# Reading a serine-rich loop site: side chains and predicted binding to a DUF2190 family protein

The target is a DUF2190 family protein from Alphaproteobacteria, and the binder is an antibody Fv, with a heavy chain (H:) and a light chain (L:). The site poses a mixed chemical problem. Much of it is loop, lined with small polar residues that offer little to grip. Two acidic residues bring negative charge, and a few nonpolar side chains form modest greasy patches. A binder has to satisfy all three features at once.

The structures are computed models, and every change in binding described here is a prediction, not a measurement.

Target sequence: MKTYVQPGERITVTAAAAASAGDGVLIGNLFGVAFGDAEIGDSLTLATTGVYTMPKVSTDAFTVGAVAFWDDSNGVVTTDDDTGSNARIGLAVTAAGNPSASVNVRLDG

Starting design: VH: QVQLVQSGAEVKKPGSSVKVSCKASGGSLRRRAISWVRQAPGQGLEWMGGIFLVLDFTNYAQKFQGRVTITADESTSTAYMELSSLRSEDTAVYYCARDKGFLAALGFWGQGTLVTVSS VL: DIVMTQSPDSLAVSLGERATINCKSSQSLSYEGSEFADLAWYQQKPGQPPKLLIYWASIRASGVPDRFSGSGSGTDFTLTISSLQAEDVAVYYCQQDLNDTITFGQGTKVEIK

Here is the predicted structure of the unmutated complex.
Amino acid sequence: MKTYVQPGERITVTAAAAASAGDGVLIGNLFGVAFGDAEIGDSLTLATTGVYTMPKVSTDAFTVGAVAFWDDSNGVVTTDDDTGSNARIGLAVTAAGNPSASVNVRLDG
Amino acid sequence: QVQLVQSGAEVKKPGSSVKVSCKASGGSLRRRAISWVRQAPGQGLEWMGGIFLVLDFTNYAQKFQGRVTITADESTSTAYMELSSLRSEDTAVYYCARDKGFLAALGFWGQGTLVTVSS
Amino acid sequence: DIVMTQSPDSLAVSLGERATINCKSSQSLSYEGSEFADLAWYQQKPGQPPKLLIYWASIRASGVPDRFSGSGSGTDFTLTISSLQAEDVAVYYCQQDLNDTITFGQGTKVEIK
């Protein structure tokens, strides 16, 4: 099929900033989790689908099915859309209380 | 490269407190967890707790709840661990360690600080 | 609390031979459908801090020789040194980082036979 390029579950980009494995990375509206380490200018593979354990604002409480937003300035998941400034990245698939450090998020893809 | 440099060895009496410092260079403390891990002579590694500044989150191992306080000063890139009500079994080398990335294990370790508790 | 149990407690291996260290957790460290688990391996030489070898059960940290490999899933994990070198004499620890807490295995001492 000529229009098919790749599955889209993993996308390789050029790293615009240093990244460590497990980091959330937002490029415009493309969000993914880094599969490995990269320095600026390196190839970086992002997972764009699946469930990942991600850092969250410690006082934000998530219920299963709550919308997960990405605070890119702090590199964390939040319940706060910040008046549209925080991109939606997926849904919480486990409850995560106040306080706790992480939440499991199913990425929208 | 990230380097963690700890304060020097200390000798303490039972019942007193110790505060060990851990200064990071070559990287910020803010977006990575800093853990404190101790090792008694001839024994294994024991996690005491950690701090994650960007999350405003501090967590302690149950064994040390009430005796350990972990703090950090972002302006000086320094983390601290204070252990109170010292006993002889608290004699150990105390390490600070920074994770490599979220849930990607402790990639950077300080040189260790020997704390000796004796009468 | 997740208990991490290593075996053996000590191991003597001839130079150039394979060393195998096992680590068992009291609950699963894997996610369904994932190749990765929240499991790390560390090497500690006498008088030195621990050094990260393997994270996510199977990924070598930067600068770690390829003779070190990690495998396993669920509750059972293995560190393999394919051809033991003199500088590999150390104590090895597994470590989990699930639910905002960290626990280590008790350690495995590797010596030259």
């Amino acid at each position: 099929m000529k229009t098919y390029v790749q599955p889209g579950e993993r996308i390789t980009v050029t790293a615009a900033a240093a990244a460590s494995a497990g980091d959330g990375v937002l490029i415009g509206n493309l969000f993914g989790v880094a599969f490995g380490d990269a320095e600026i200018g390196d190839s970086l593979t992002l997972a764009t689908t699946g469930v990942y354990t991600m850092p969250k604002v410690s006082t934000d409480a998530f219920t299963v099915g709550a919308v997960a937003f990405w605070d890119d300035s702090n590199g964390v998941v939040t319940t706060d859309d910040d008046t549209g400034s925080n991109a939606r990245i997926g849904l919480a698939v486990t409850a995560a209380g106040n306080p706790s450090a992480s939440v499991n998020v199913r990425l929208d893809g | 490269q990230v380097q963690l440099v700890q304060s020097g060895a200390e000798v303490k009496k039972p019942g007193s407190s110790v505060k060990v410092s851990c200064k990071a260079s070559g990287g910020s403390l803010r977006r990575r967890a800093i853990s404190w891990v101790r090792q008694a002579p001839g024994q294994g590694l024991e996690w005491m707790g950690g701090i994650f500044l960007v999350l405003d989150f501090t967590n302690y191992a149950q064994k040390f709840q009430g005796r350990v306080t972990i703090t950090a000063d972002e302006s000086t890139s320094t983390a601290y661990m204070e252990l109170s009500s010292l006993r002889s079994e608290d004699t150990a080398v105390y390490y600070c360690a920074r994770d490599k990335g979220f849930l990607a294990a402790l990639g950077f370790w300080g040189q260790g600080t020997l704390v000796t508790v004796s009468s | 609390d997740i208990v991490m149990t290593q075996s053996p407690d000590s191991l003597a291996v001839s130079l150039g031979e394979r060393a195998t260290i096992n680590c068992k957790s009291s609950q699963s460290l894997s996610y369904e459908g994932s190749e990765f688990a929240d499991l790390a391996w560390y090497q500690q030489k006498p008088g030195q801090p621990p050094k990260l070898l393997i994270y996510w059960a199977s990924i070598r940290a930067s600068g770690v020789p390829d003779r070190f490999s990690g495998s396993g899933s669920g509750t059972d994990f293995t560190l393999t040194i394919s051809s033991l070198q003199a500088e590999d004499v150390a104590v090895y620890y597994c470590q989990q980082d699930l639910n905002d807490t960290i626990t280590f295995g008790q350690g495995t001492k590797v010596e030259i036979k």

Binder residues carry a chain prefix and are numbered sequentially along each chain; residues without a prefix belong to the target. In the starting model, H:R32 pairs with D23 and H:K100 with D37, both through opposite charges. H:F102 lies against T53, M54, P55 and S102, while H:F57 covers S58, P99, S100 and A101. The light chain adds H:F102's neighbor on T53, L:Y31, which hydrogen-bonds to that threonine, and L:W56, which rests on A21 and G22.

## R to N at H:31, with Y to S at L:55

In the working design, the side chain of H:R31 hydrogen-bonds to the backbone of S73 and lies against N74. L:Y55 covers A21. Both edits install smaller polar side chains.

The design is a much poorer predicted binder, and the working design stays as it was. Neither new residue has a reliably modelled position. Lost reach at H:31 and lost aromatic surface at L:55 could each contribute, but the pair cannot be separated.

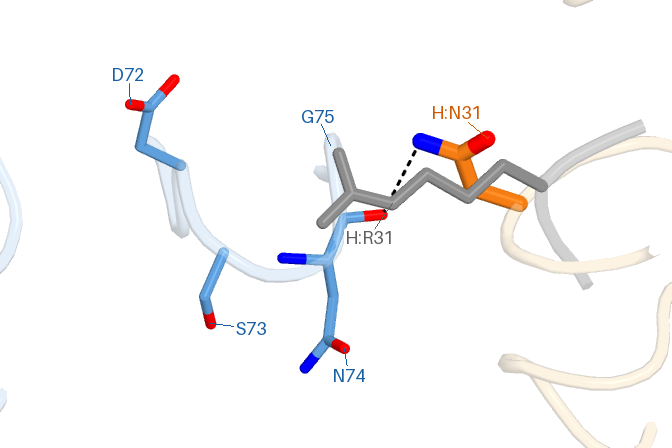
R to N at H:31, near target residues D72, S73, N74 and G75, with the old side chain gray, the new one orange and the target blue. The close-ups each come from a single predicted structure, whose polar contacts are dashed; the discussion ignores those that don't recur across predictions.

## L to I at H:55

H:L55 sits in CDR-H2, where its side chain meets P55, V76 and A101 and its backbone hydrogen-bonds to S58. Isoleucine is equally greasy but branches closer to the backbone.

The modelled interface improves, and this becomes the working design. H:I55 now touches K56, V57, V76 and A101, keeps its hydrogen bond to S58 and adds a second between the two backbones. H:F52 also reaches P55. The change in side-chain shape probably suits this patch.

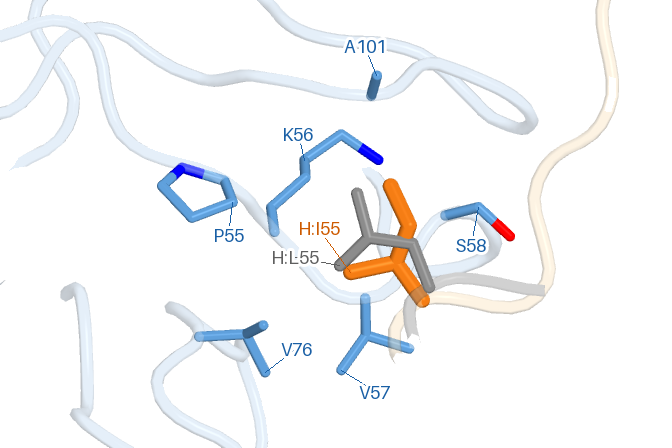
L to I at H:55, with target residues P55, K56, V57, S58, V76 and A101.

## I to A at H:55

This edit trims the new isoleucine, with its contacts to K56, V57, V76 and A101, down to a single methyl group.

The design is a poorer predicted binder, so isoleucine stays. Both hydrogen bonds to S58 survive, but the side chain's packing is gone. Neighboring H:V54 now touches V76, which evidently does not make up the difference. Lost nonpolar surface is the likely reason.

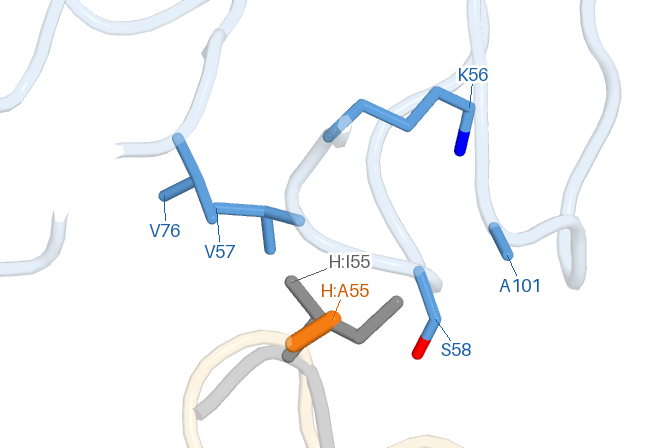
I to A at H:55, with target residues K56, V57, S58, V76 and A101.

## D to H at H:56

H:D56 hydrogen-bonds to S58 through its backbone; its side chain has no listed role. Histidine swaps an acid for an aromatic ring.

Predicted binding is essentially unchanged, and the edit is not carried forward. The backbone hydrogen bond persists, which probably explains why the swap matters so little.

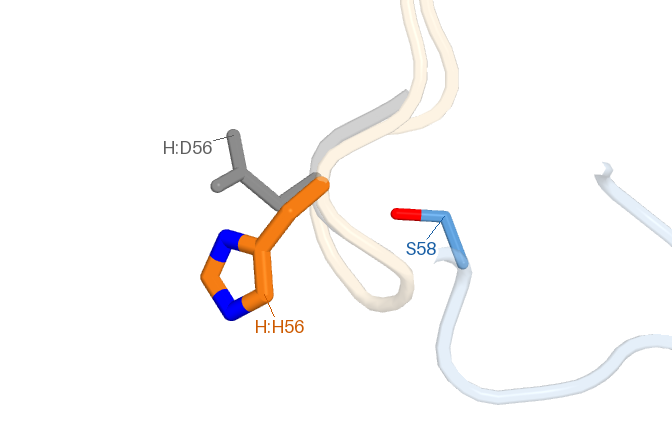
D to H at H:56, beside target residue S58.

## R to L at H:32

H:R32 hydrogen-bonds to S20 and forms a salt bridge with D23. Leucine is nonpolar and uncharged.

The edit is predicted to diminish binding, and arginine is kept. H:L32 makes no lasting contact with the target, and H:I55 loses its touch on V57. Leucine cannot answer the charge on D23, which is probably the main cost.

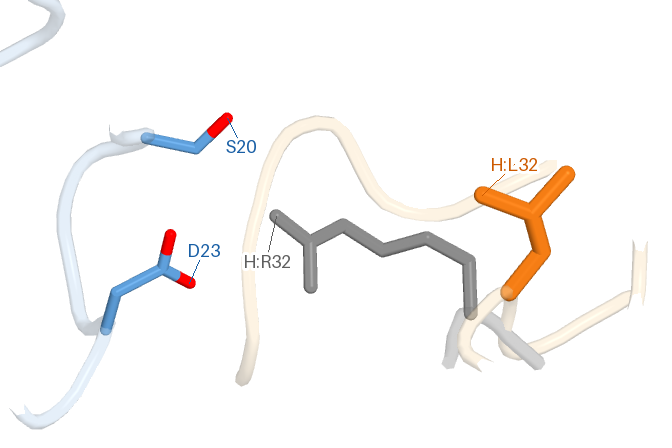
R to L at H:32, with target residues S20 and D23.

## I to A at H:55, with T to I at H:58

The alanine at H:55 returns, this time with a greasier residue at H:58, where threonine has no steady contact with the target.

The pair is a poorer predicted binder, and the working design stands. H:I58 finds no steady contact either. H:V54 reaches V76 and H:R31 gains a hydrogen bond to the backbone of D72, yet the packing once made by H:I55 is missing. That loss may again dominate, since the added isoleucine supplies no replacement.

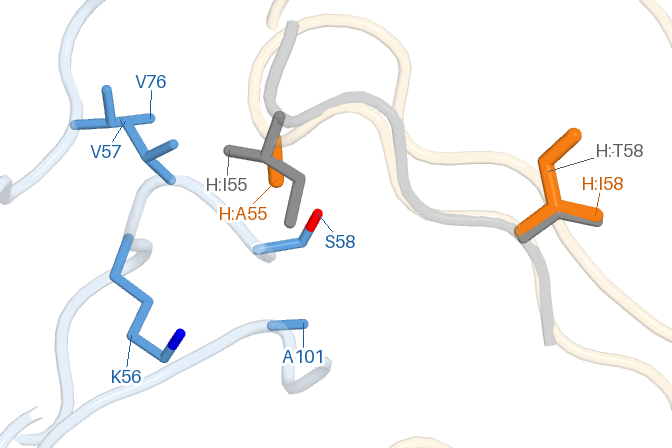
I to A at H:55 and T to I at H:58, with target residues K56, V57, S58, V76 and A101.

## I to K at H:55

Here the isoleucine that packs against K56, V57, V76 and A101 gives way to a long, positively charged side chain.

The modelled interface deteriorates badly, and isoleucine remains. The model cannot place the lysine with any confidence. A charged side chain is probably a poor match for a patch that includes V76 and A101, with another lysine, K56, close by.

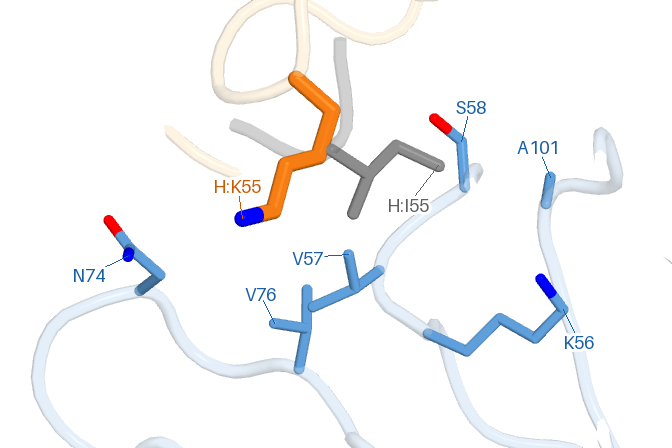
I to K at H:55, with target residues K56, V57, S58, N74, V76 and A101.

## G to L at H:101, with Y to L at L:55

H:G101, in CDR-H3, only grazes S20 and A21. L:Y55 lies on A21. Both become leucine.

This design is a poorer predicted binder and is set aside. H:L101 does gain contact with G22, H:I55 reaches S58 and L:Y31 reaches N104. Against that, L:L55 holds no steady contact, H:D56 and H:K100 lose their backbone hydrogen bonds to S58 and S20, and H:L103 leaves T53. The added bulk in CDR-H3 may disturb its neighbors, though the light-chain edit may share the blame.

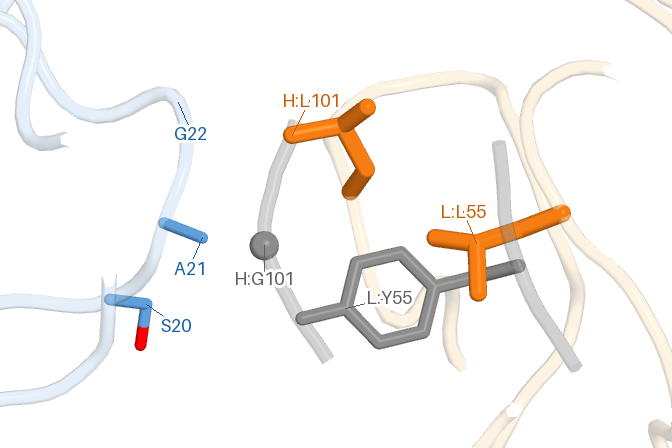
G to L at H:101 and Y to L at L:55, with target residues S20, A21 and G22.

## G to R at H:101

The same glycine, lightly touching S20 and A21, is now replaced alone, by a large, positively charged residue.

Binding is again predicted to diminish, and glycine stays. H:R101 covers A21 and G22, H:F102 reaches A101, and L:D100 hydrogen-bonds to S102. Even so, H:D56 loses its hydrogen bond to S58 and H:L103 its contact with T53. Size at this position seems to cost more than the new contacts return.

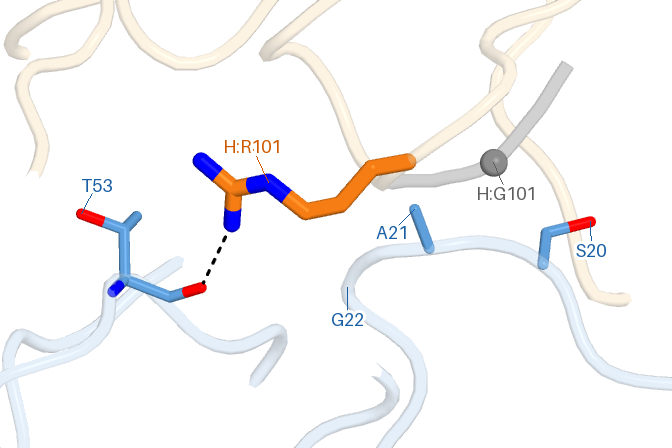
G to R at H:101, with target residues S20, A21, G22 and T53.

## V to A at H:54, with I to A at H:55

H:V54 rests on N74, and H:I55 packs on K56, V57, V76 and A101. Both shrink to alanine.

The design is a better predicted binder and becomes the working design. H:A54 still touches N74, and H:A55 keeps both hydrogen bonds to S58, but the isoleucine's packing disappears and L:Y55 loses A21. The contact list therefore does not explain the gain. Alanine at H:55 fared worse beside valine, so the two positions appear to depend on each other; alanine at H:54 alone is untested.

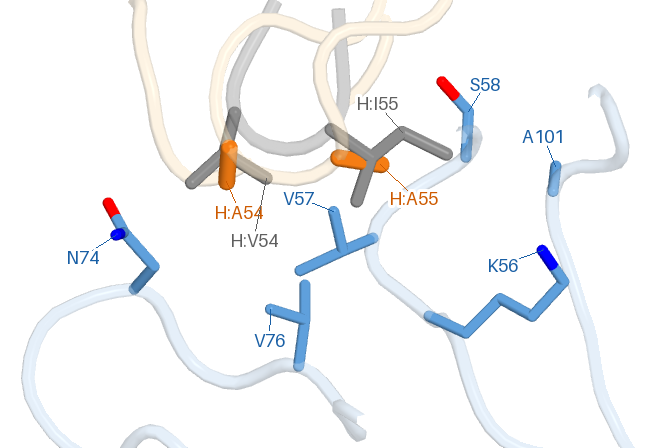
V to A at H:54 and I to A at H:55, with target residues K56, V57, S58, N74, V76 and A101.

## G to Q at H:101, with F to Y at H:102

H:G101 now barely meets S20, while H:F102 packs on T53, M54, P55 and S102. The edits add a polar chain at the first position and a hydroxyl group at the second.

The result is a far poorer predicted binder, and neither edit is kept. H:Q101 only brushes A21 and G22, H:Y102 retains just P55, and H:L103 loses T53. A polar hydroxyl may sit badly in a largely nonpolar contact, but the glutamine could be equally responsible.

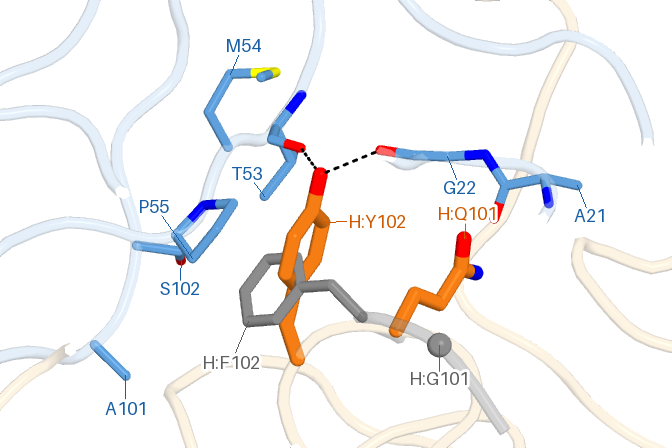
G to Q at H:101 and F to Y at H:102, with target residues A21, G22, T53, M54, P55, A101 and S102.

## A to G at H:105

H:A105 lies in CDR-H3 without steady contact with the target. Glycine removes its only side-chain carbon.

The modelled interface improves, and glycine joins the working design. It touches nothing on the target either, so the contacts offer no explanation. An indirect effect on the loop is possible, but unproven.

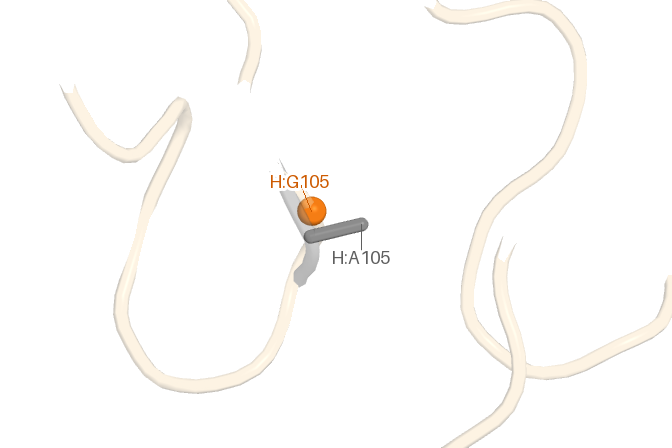
A to G at H:105, where no target residue is close enough to be drawn.

## G to Y at L:33, with D to F at L:38

Both positions are in CDR-L1, and neither starts with steady target contact. The edits bring in two aromatic rings and remove one negative charge.

The pair is predicted to boost binding and is carried forward. L:Y33 still makes no steady contact, L:F38 just grazes T53, and L:D100 gains contact with S100. Extra aromatic surface may help, but these slight changes do not show which edit matters.

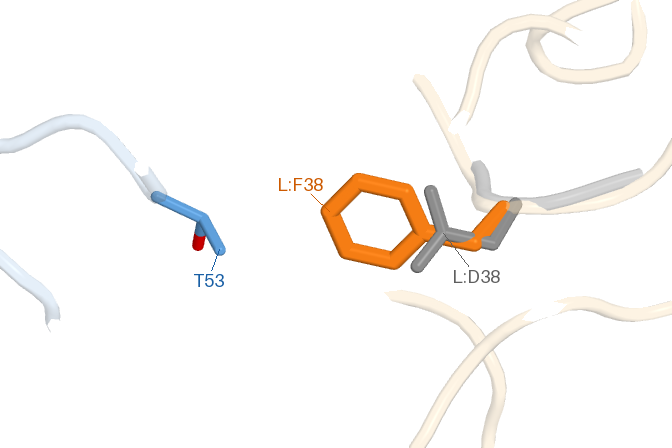
D to F at L:38, near target residue T53.

## A to K at H:55

H:A55 now holds S58 through two hydrogen bonds, one of them between backbones. Lysine keeps the backbone but adds length and charge.

This is a far poorer predicted binder, and alanine stays. As before, the lysine has no trustworthy modelled position. A long, charged side chain seems unsuited to this spot whether it replaces isoleucine or alanine.

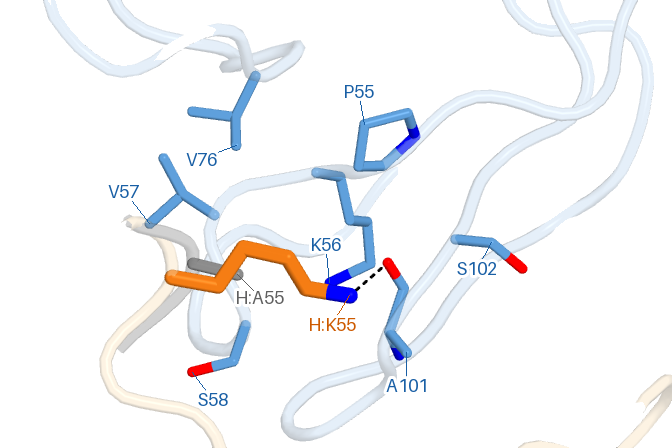
A to K at H:55, with target residues P55, K56, V57, S58, V76, A101 and S102.

## The final design

The best design is the last working one. It carries alanine at H:54 and H:55, glycine at H:105, tyrosine at L:33 and phenylalanine at L:38, and it is a far better predicted binder than the start.

Final design: VH: QVQLVQSGAEVKKPGSSVKVSCKASGGSLRRRAISWVRQAPGQGLEWMGGIFLAADFTNYAQKFQGRVTITADESTSTAYMELSSLRSEDTAVYYCARDKGFLAGLGFWGQGTLVTVSS VL: DIVMTQSPDSLAVSLGERATINCKSSQSLSYEYSEFAFLAWYQQKPGQPPKLLIYWASIRASGVPDRFSGSGSGTDFTLTISSLQAEDVAVYYCQQDLNDTITFGQGTKVEIK

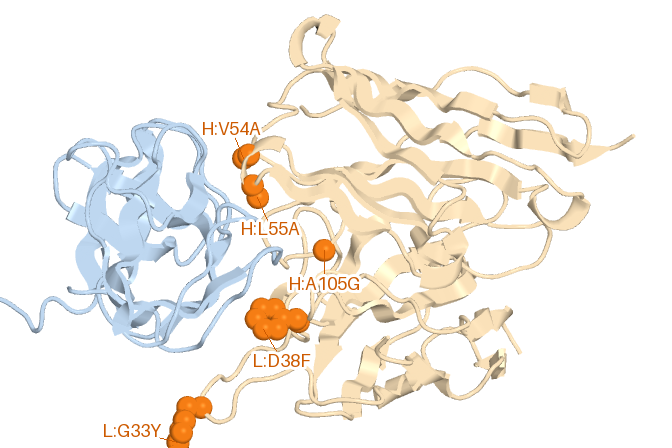
The whole final complex, with the target pale blue, the binder pale orange and the side chains that differ from the start shown as orange spheres.

## What this target wants from a binder

The predictions favor positive charge facing the acidic residues. H:R32 answers D23, and leucine there is worse. H:K100 plays the matching role at D37, though its side chain was never tested. H:R31 reaches the backbone of D72 and S73 in the final model; its value is plausible, but asparagine was tried only alongside a light-chain edit.

Aromatic surface suits the shallower, less polar ground. H:F102 covers T53, M54, P55 and S102, and H:F57 covers S58 through A101. Tyrosine at H:102 came with a second edit, so the case for phenylalanine is suggestive only. L:W56 holds A21 and G22 but was never varied.

CDR-H2 needs a compact, uncharged residue at H:55, judged together with H:54. Isoleucine beats leucine, alanine beside valine loses ground, and alanine at both positions gains it. Lysine fails badly in both settings. At H:56, where the backbone makes the contact, the side chain matters little.

In CDR-H3, glycine at H:101 is best left alone: arginine is worse by itself, and leucine and glutamine are worse in pairs. New contacts there did not rescue binding, a useful reminder that touching more of the target is not the same as binding it better. The gains from H:105 and the CDR-L1 pair are worth keeping, but their causes remain open.